User: The target is the copper chaperone PCu(A)C from Alphaproteobacteria.

Target sequence: MMFARRTLAAGILAASLAPLAAWAHEPQRGPNGGQKVDLGSSHAELVAEGNTLRLYLFDASDRPLPASGATAQAVVLAGGRQATVALAPSRDNLLEGQGDFTAVRGMRAVITLTLQGQRPAQARFTPMDQN

Starting minibinder sequence: DEDLSEEERERLRRREFAILMPEPGMGGVALVFLEGSPEGARLFERAWGVQDRYAAELAKRPVNRAALRELERQLDAIEAEVRAVVAEYRRRQQ

In silico complex, binder last:
Amino acid sequence: MMFARRTLAAGILAASLAPLAAWAHEPQRGPNGGQKVDLGSSHAELVAEGNTLRLYLFDASDRPLPASGATAQAVVLAGGRQATVALAPSRDNLLEGQGDFTAVRGMRAVITLTLQGQRPAQARFTPMDQN
Amino acid sequence: DEDLSEEERERLRRREFAILMPEPGMGGVALVFLEGSPEGARLFERAWGVQDRYAAELAKRPVNRAALRELERQLDAIEAEVRAVVAEYRRRQQ
């Protein structure tokens, strides 16, 4: 009886925790080594390196989405400092820009993306977090 | 005990982002006006932390509705503080 109660409690705890391990807090890696997230009706991948941000756009089918006609702005918190970064189309599906920050572990970014003819959409990124 | 429908969860997820950009060009603009400010950095950090807890609560099955309402109150307070700071900044720029 005492043995069966311990076994049931352990089994219940293990079963109740396993589904929550698939919780969507974990960042998804993109093909460019950055963090890929949902952003409006699209997907976006953010790479932070030095003082540079690179935002790669993908459509709902994960195909590269041309960046021409898009605009984006990032608000970055890195090393206890807040900075803004204007992101402009560079090439193909890429928007990029530089700002007054240095990419560090624990940095946070909010990106507002406006695709041509669409309403602004926003997403939060932690591009330097390890998994 | 009372849970949320998937439609309600999606509506609340959209509200989550409204705090950092409560209206197009307002939230992000407000944080830009505070760029380099310790007050701006503290507001950003507070908003981010509350939003993390809000997202974590929304992922629960079932949600704790009292916890969700409390986090909503905290998000509303942060939004009000951001609006007050922006209004003060605009007055000084006249």

All structures and effects on binding here are computed estimates, untested by experiment.

What happens when the binder takes the swaps F17I and F44L?

Advisor: The pair is predicted to be deleterious. In the parent sequence, F17 on helix 1 rests against target Q122 and A123, while F44 on helix 2 covers the target's hydrophobic V75, L77 and V110. The mutant has no reliable pose, and neither swap can be blamed alone.

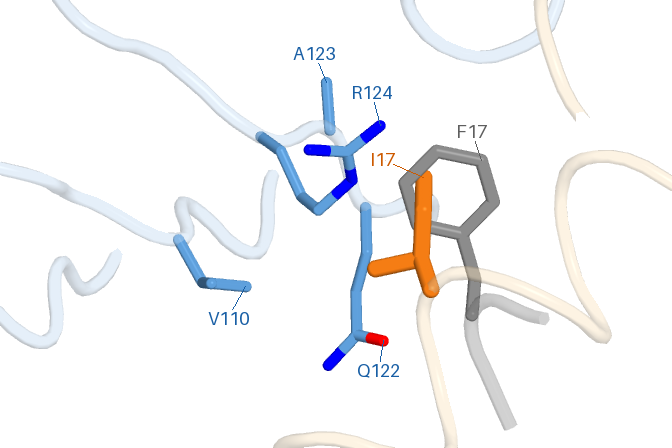
F17I beside target V110, Q122, A123 and R124, with the old side chain gray, the new one orange and target residues blue. Each close-up shows one of several predicted models, with close polar atoms joined by dashes; some don't hold up in repeat predictions, and the text doesn't count them.

User: What about F44Y?

Advisor: The modelled interaction gets weaker. Tyrosine adds a hydroxyl to the ring facing target V75, L77 and V110. A polar group may suit that greasy patch poorly, though the mutant's placement is too uncertain to confirm this.

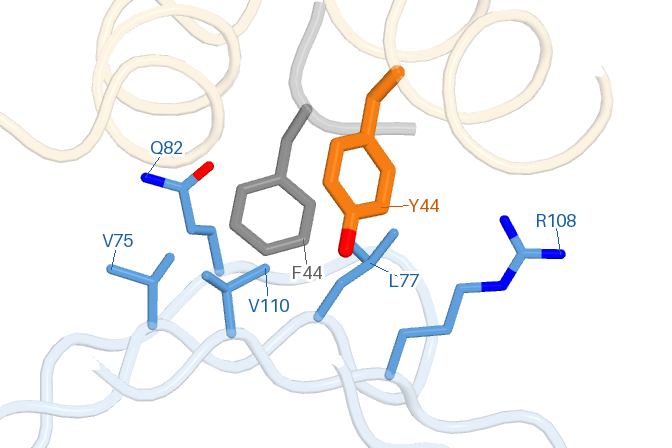
F44Y with target V75, L77, Q82, R108 and V110.

User: And E45Y, next along helix 2?

Advisor: This swap is predicted to be deleterious. E45 lies against target L77 and forms a salt bridge with target R108. Tyrosine may give up that charge pairing without enough in return, but its contacts cannot be assigned confidently.

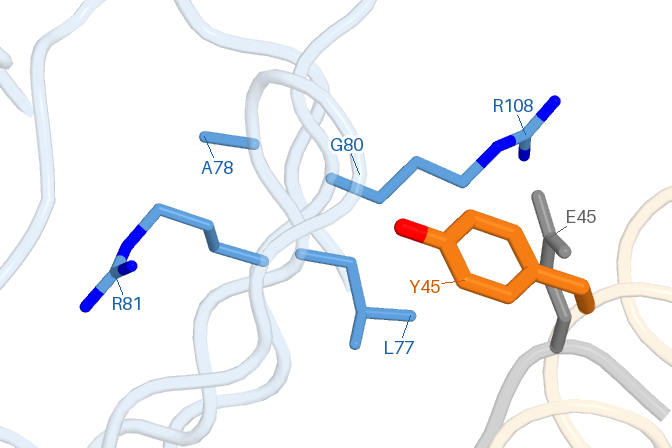
E45Y with target L77, A78, G80, R81 and R108.

User: How do F17L and F44Y fare together?

Advisor: They weaken the modelled interaction. Both phenylalanines touch the target in the parent sequence, and no dependable pose emerges without them. Since F44Y is unfavorable alone, it could be enough to explain the result.

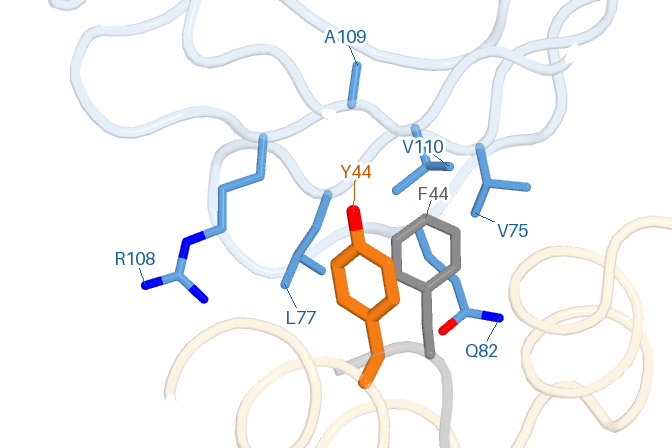
F44Y with target V75, L77, Q82 and R108 through V110.

User: Then what does F17L do alone?

Advisor: It is predicted to be neutral, so the parent sequence stays. Where F17 lies against target Q122 and A123, leucine only grazes Q122 and R124. As the pose shifts, binder L20 leaves target V110 and binder Q51 meets target R124, perhaps balancing the losses.

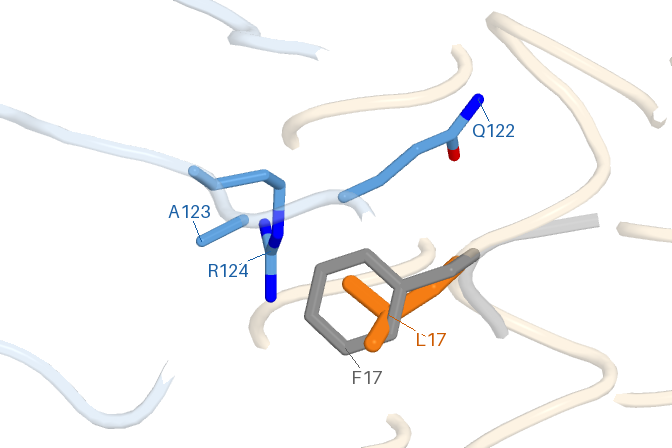
F17L with target Q122, A123 and R124.

User: What about E35D, in the loop between helices 1 and 2?

Advisor: The modelled interaction gets stronger, and E35D enters the parent sequence. Aspartate keeps glutamate's packing against target A83 and T84 and its hydrogen bonds to the side chain and backbone of T84, then adds a hydrogen bond to target Q82. The shorter acid may seat the loop better along this strand. The pose also shifts, bringing binder F44 against target V76.

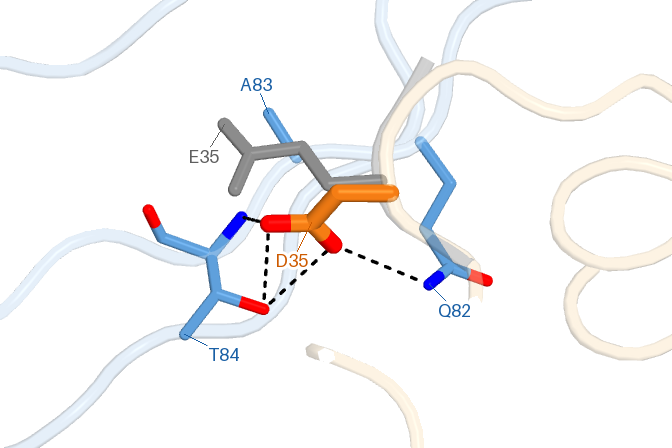
E35D with target Q82, A83 and T84, the old binder laid onto the new pose.

User: What does W48V do?

Advisor: It is predicted to be strongly deleterious. From helix 2, W48 spreads across target R108, A109, V110, R124 and T126. Valine is probably far too small to span that surface, and the mutant cannot be placed reliably.

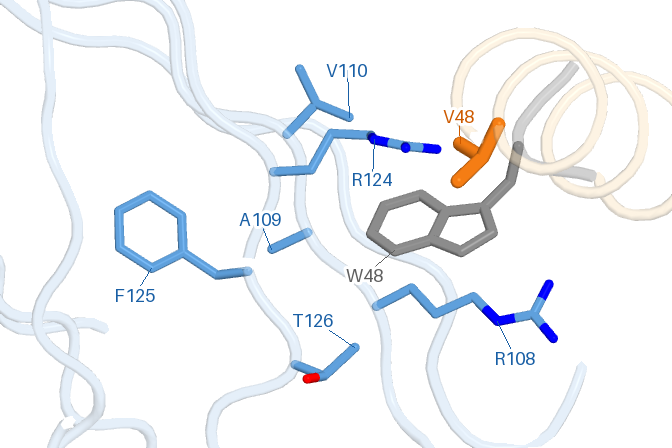
W48V laid onto the earlier pose, with target R108 through V110 and R124 through T126.

User: How about M26R with E45D?

Advisor: The prediction is neutral, and neither is kept. Binder loop position 26 makes no lasting target contact with either side chain. D45 loses glutamate's contact with target L77 but preserves the salt bridge to R108. That retained pairing, along with binder M21 settling against target I111 and T112 in a shifted pose, may explain the tolerance.

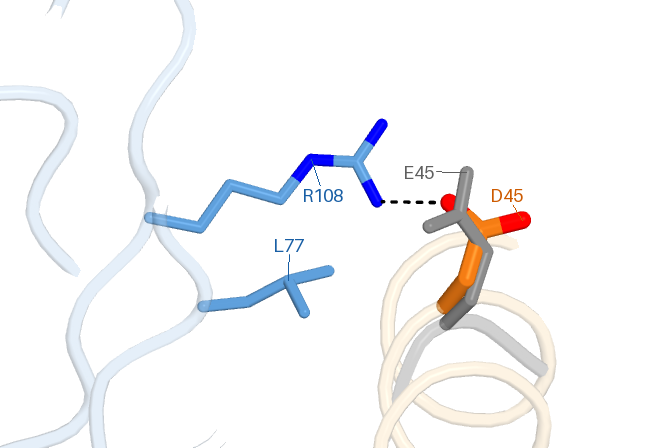
E45D with target L77 and R108.

User: And A41T with A59V, both on helix 2?

Advisor: This mutant has a weaker modelled interaction. A41 skims target L77, G80 and Q82, whereas threonine skims only Q82; binder position 59 has no steady contact before or after. The pose shifts, and although binder F44 gains contact with target V110, binder L31 and D35 lose their hydrogen bonds to target Q82, and D35 leaves target A83. Loosening the loop is a plausible cause, but the swaps are not separated.

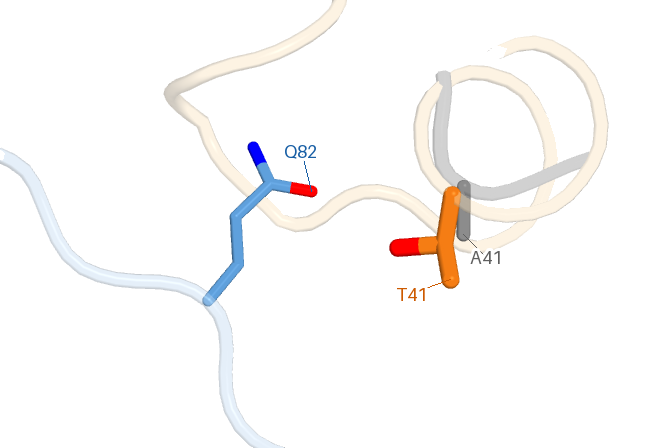
A41T with target Q82, the old binder laid onto the new pose.

User: What comes of V32E plus E45W?

Advisor: Together they are predicted to be neutral, leaving the parent sequence unchanged. In the binder's loop, V32 touches target T84, a contact glutamate drops. W45 gives up the salt bridge but lies across target V75, V76, L77, R108 and V110, with a hydrogen bond to Q82 and a backbone hydrogen bond to R108. Broader packing may offset the losses, although it belongs to a different pose.

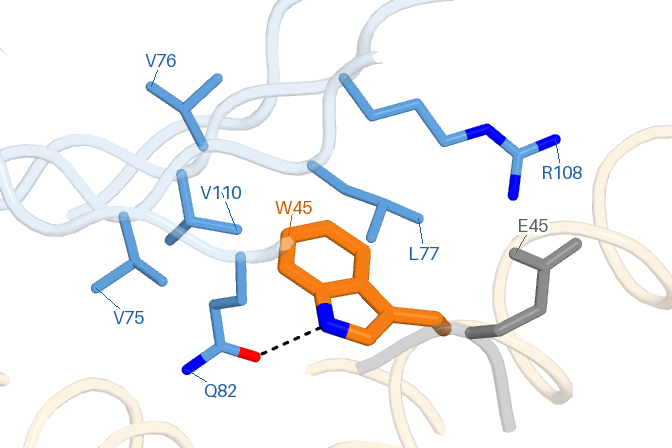
E45W with target V75, V76, L77, Q82, R108 and V110.

User: What about A41H?

Advisor: The swap is predicted to be deleterious. Histidine loses alanine's light contacts and makes no steady ones. Binder L20 reaches target R124 in the shifted pose, but the loop loses the same contacts with target Q82 and A83 as in the A41T mutant. Both results suggest that binder position 41 needs to stay small.

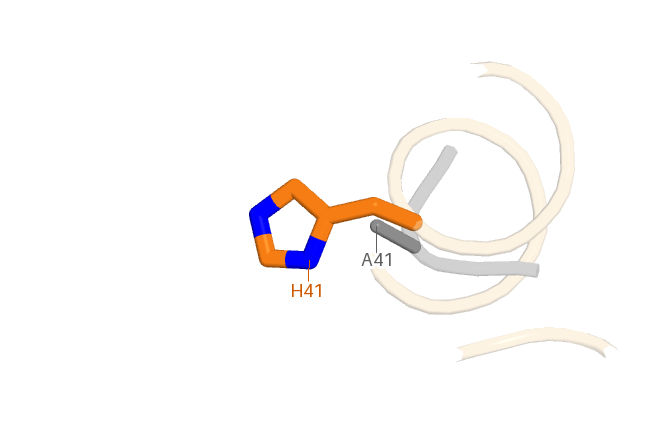
A41H with the old binder laid onto the new pose and no target residue near enough to draw.

User: What if D35E is combined with D52S?

Advisor: The modelled interaction is about unchanged, so the parent sequence stands. E35 merely brushes target Q82, losing aspartate's hydrogen bonds to Q82 and T84. On helix 2, S52 replaces a salt bridge to target R124 with a hydrogen bond. Given the earlier gain from E35D, these contacts do not explain the neutral result.

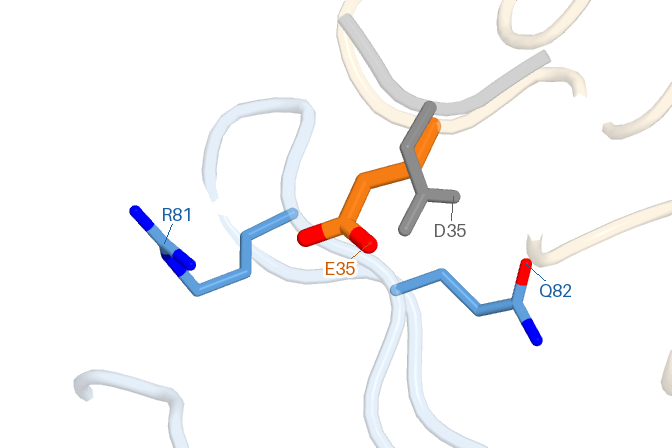
D35E with target R81 and Q82, the old binder laid onto the new pose.

User: How does L20F on helix 1 fare?

Advisor: It is predicted to be strongly beneficial and joins the parent sequence. Both side chains rest on target V110, which the larger ring may cover more fully. The pose shifts too: binder R14 meets target R119 and binder P24 meets target P120, while binder E16 loses its salt bridge to target R124 and binder F44 leaves target R108. The contacts alone do not account for so large a gain.

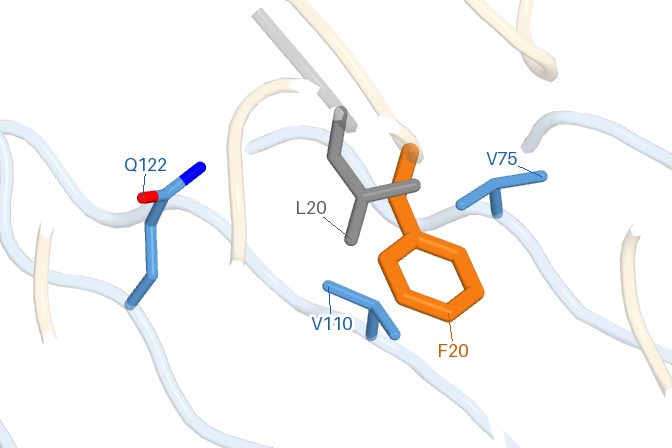
L20F with target V75, V110 and Q122.

User: And F17R together with Q51L?

Advisor: The modelled interaction gets much weaker. F17 now nestles against target V110, Q122, A123 and R124, whereas arginine hardly reaches Q122. Position 51 on helix 2 only grazes target R124 either way. The pose shifts, restoring binder E16's salt bridge but pulling binder M21 off target Q73. A positive charge probably fits poorly near target V110 and R124, though Q51L may contribute.

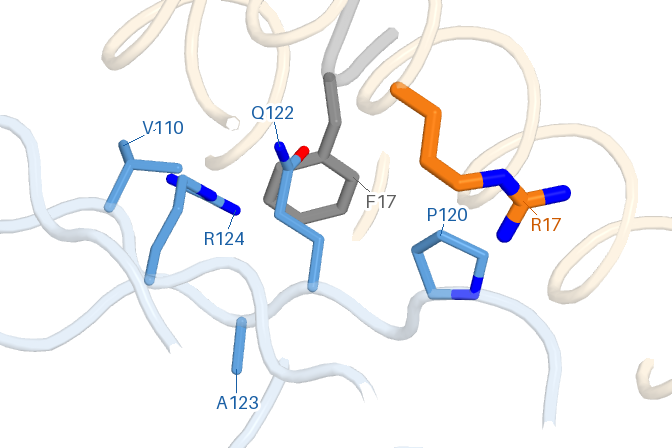
F17R with target V110, P120, Q122, A123 and R124.

User: What does M21A do?

Advisor: The predicted effect is deleterious. From the binder's loop, M21 reaches target Q73, A74, V75 and V110, while alanine makes only glancing contact with T112 and Q122. Binder E23 also loses a salt bridge to target R119. Methionine's long, flexible side chain likely fills space that a methyl group cannot.

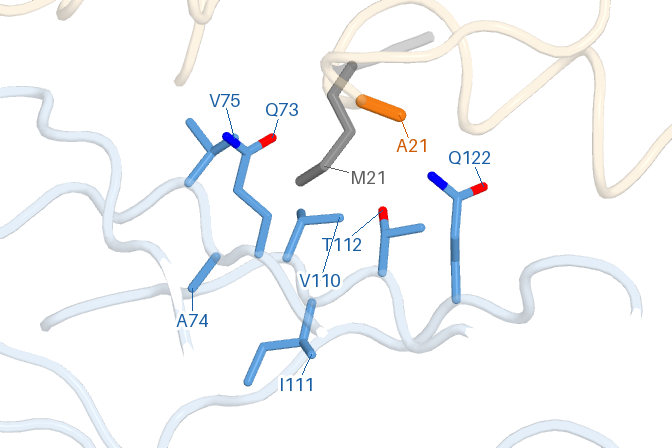
M21A with target Q73 through V75, V110 through T112, and Q122.

User: How about W48Y?

Advisor: It makes the modelled interaction far weaker. Tyrosine retains target R108, V110 and R124, but loses tryptophan's contacts with A109 and T126 and its backbone hydrogen bond to R124. As the pose shifts, binder F17 also slips off target V110 and A123. Taken with W48V, this suggests that the site needs the full breadth of the indole ring.

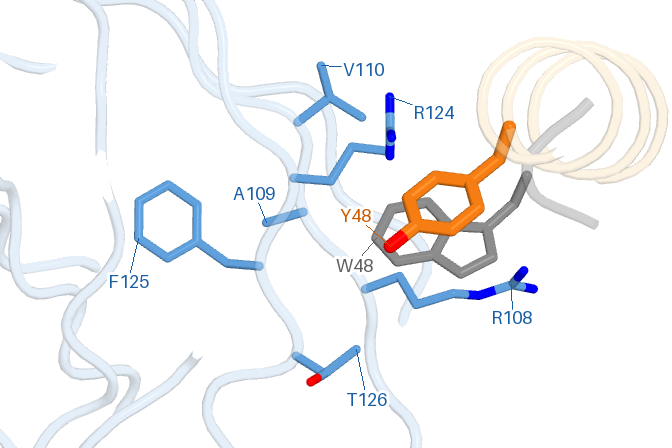
W48Y with target R108 through V110 and R124 through T126.

User: What happens with F17L and D52E together?

Advisor: The pair is predicted to be beneficial, and both swaps are kept. Leucine maintains phenylalanine's contacts with target V110, Q122, A123 and R124, while E52 only brushes R124 in place of aspartate's salt bridge. Binder M21 leaves target V110 but gains a backbone hydrogen bond to target Q122. Binder E23 meets target P120, and binder R14 stops packing against target R119. The new loop contacts may help, but neither swap earns the credit alone, as F17L by itself is neutral in an earlier parent sequence.

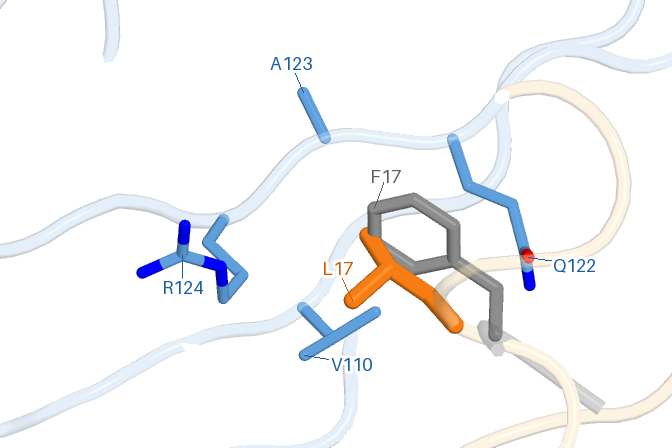
F17L with target V110, Q122, A123 and R124.

User: Which design is best overall, and what does this target want from a binder?

Advisor: The best carries F17L, L20F, E35D and D52E. Its modelled interaction is much stronger than the starting design's, and its interface is confidently predicted.

Final sequence: DEDLSEEERERLRRRELAIFMPEPGMGGVALVFLDGSPEGARLFERAWGVQERYAAELAKRPVNRAALRELERQLDAIEAEVRAVVAEYRRRQQ

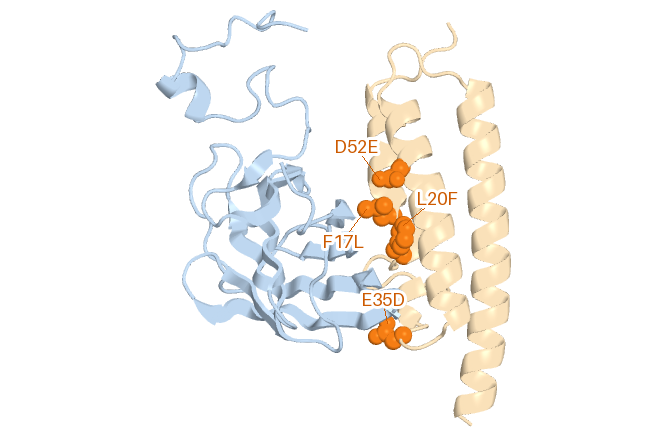
The whole final complex, with the target pale blue, the binder pale orange and side chains that differ from the start as orange spheres.

The predictions favor broad hydrophobic coverage of the target's strands. On binder helix 2, that means tryptophan at 48, spanning target R108 through V110, R124 and T126, and phenylalanine at 44 over target V75 through L77. On helix 1, they favor phenylalanine at 20 against target V110 and leucine or phenylalanine at 17, followed in the loop by a long nonpolar side chain such as M21.

Polar contacts border this core. A short acid at binder position 35 hydrogen bonds with target Q82 and T84, and an acid at 45 pairs with target R108, although tryptophan is tolerated there in a different pose alongside V32E. Salt bridges to target R124 appear dispensable.

The predictions argue against shrinking binder W48 or M21, putting tyrosine at 44 or 45, enlarging A41 and, probably, placing a positive charge at 17.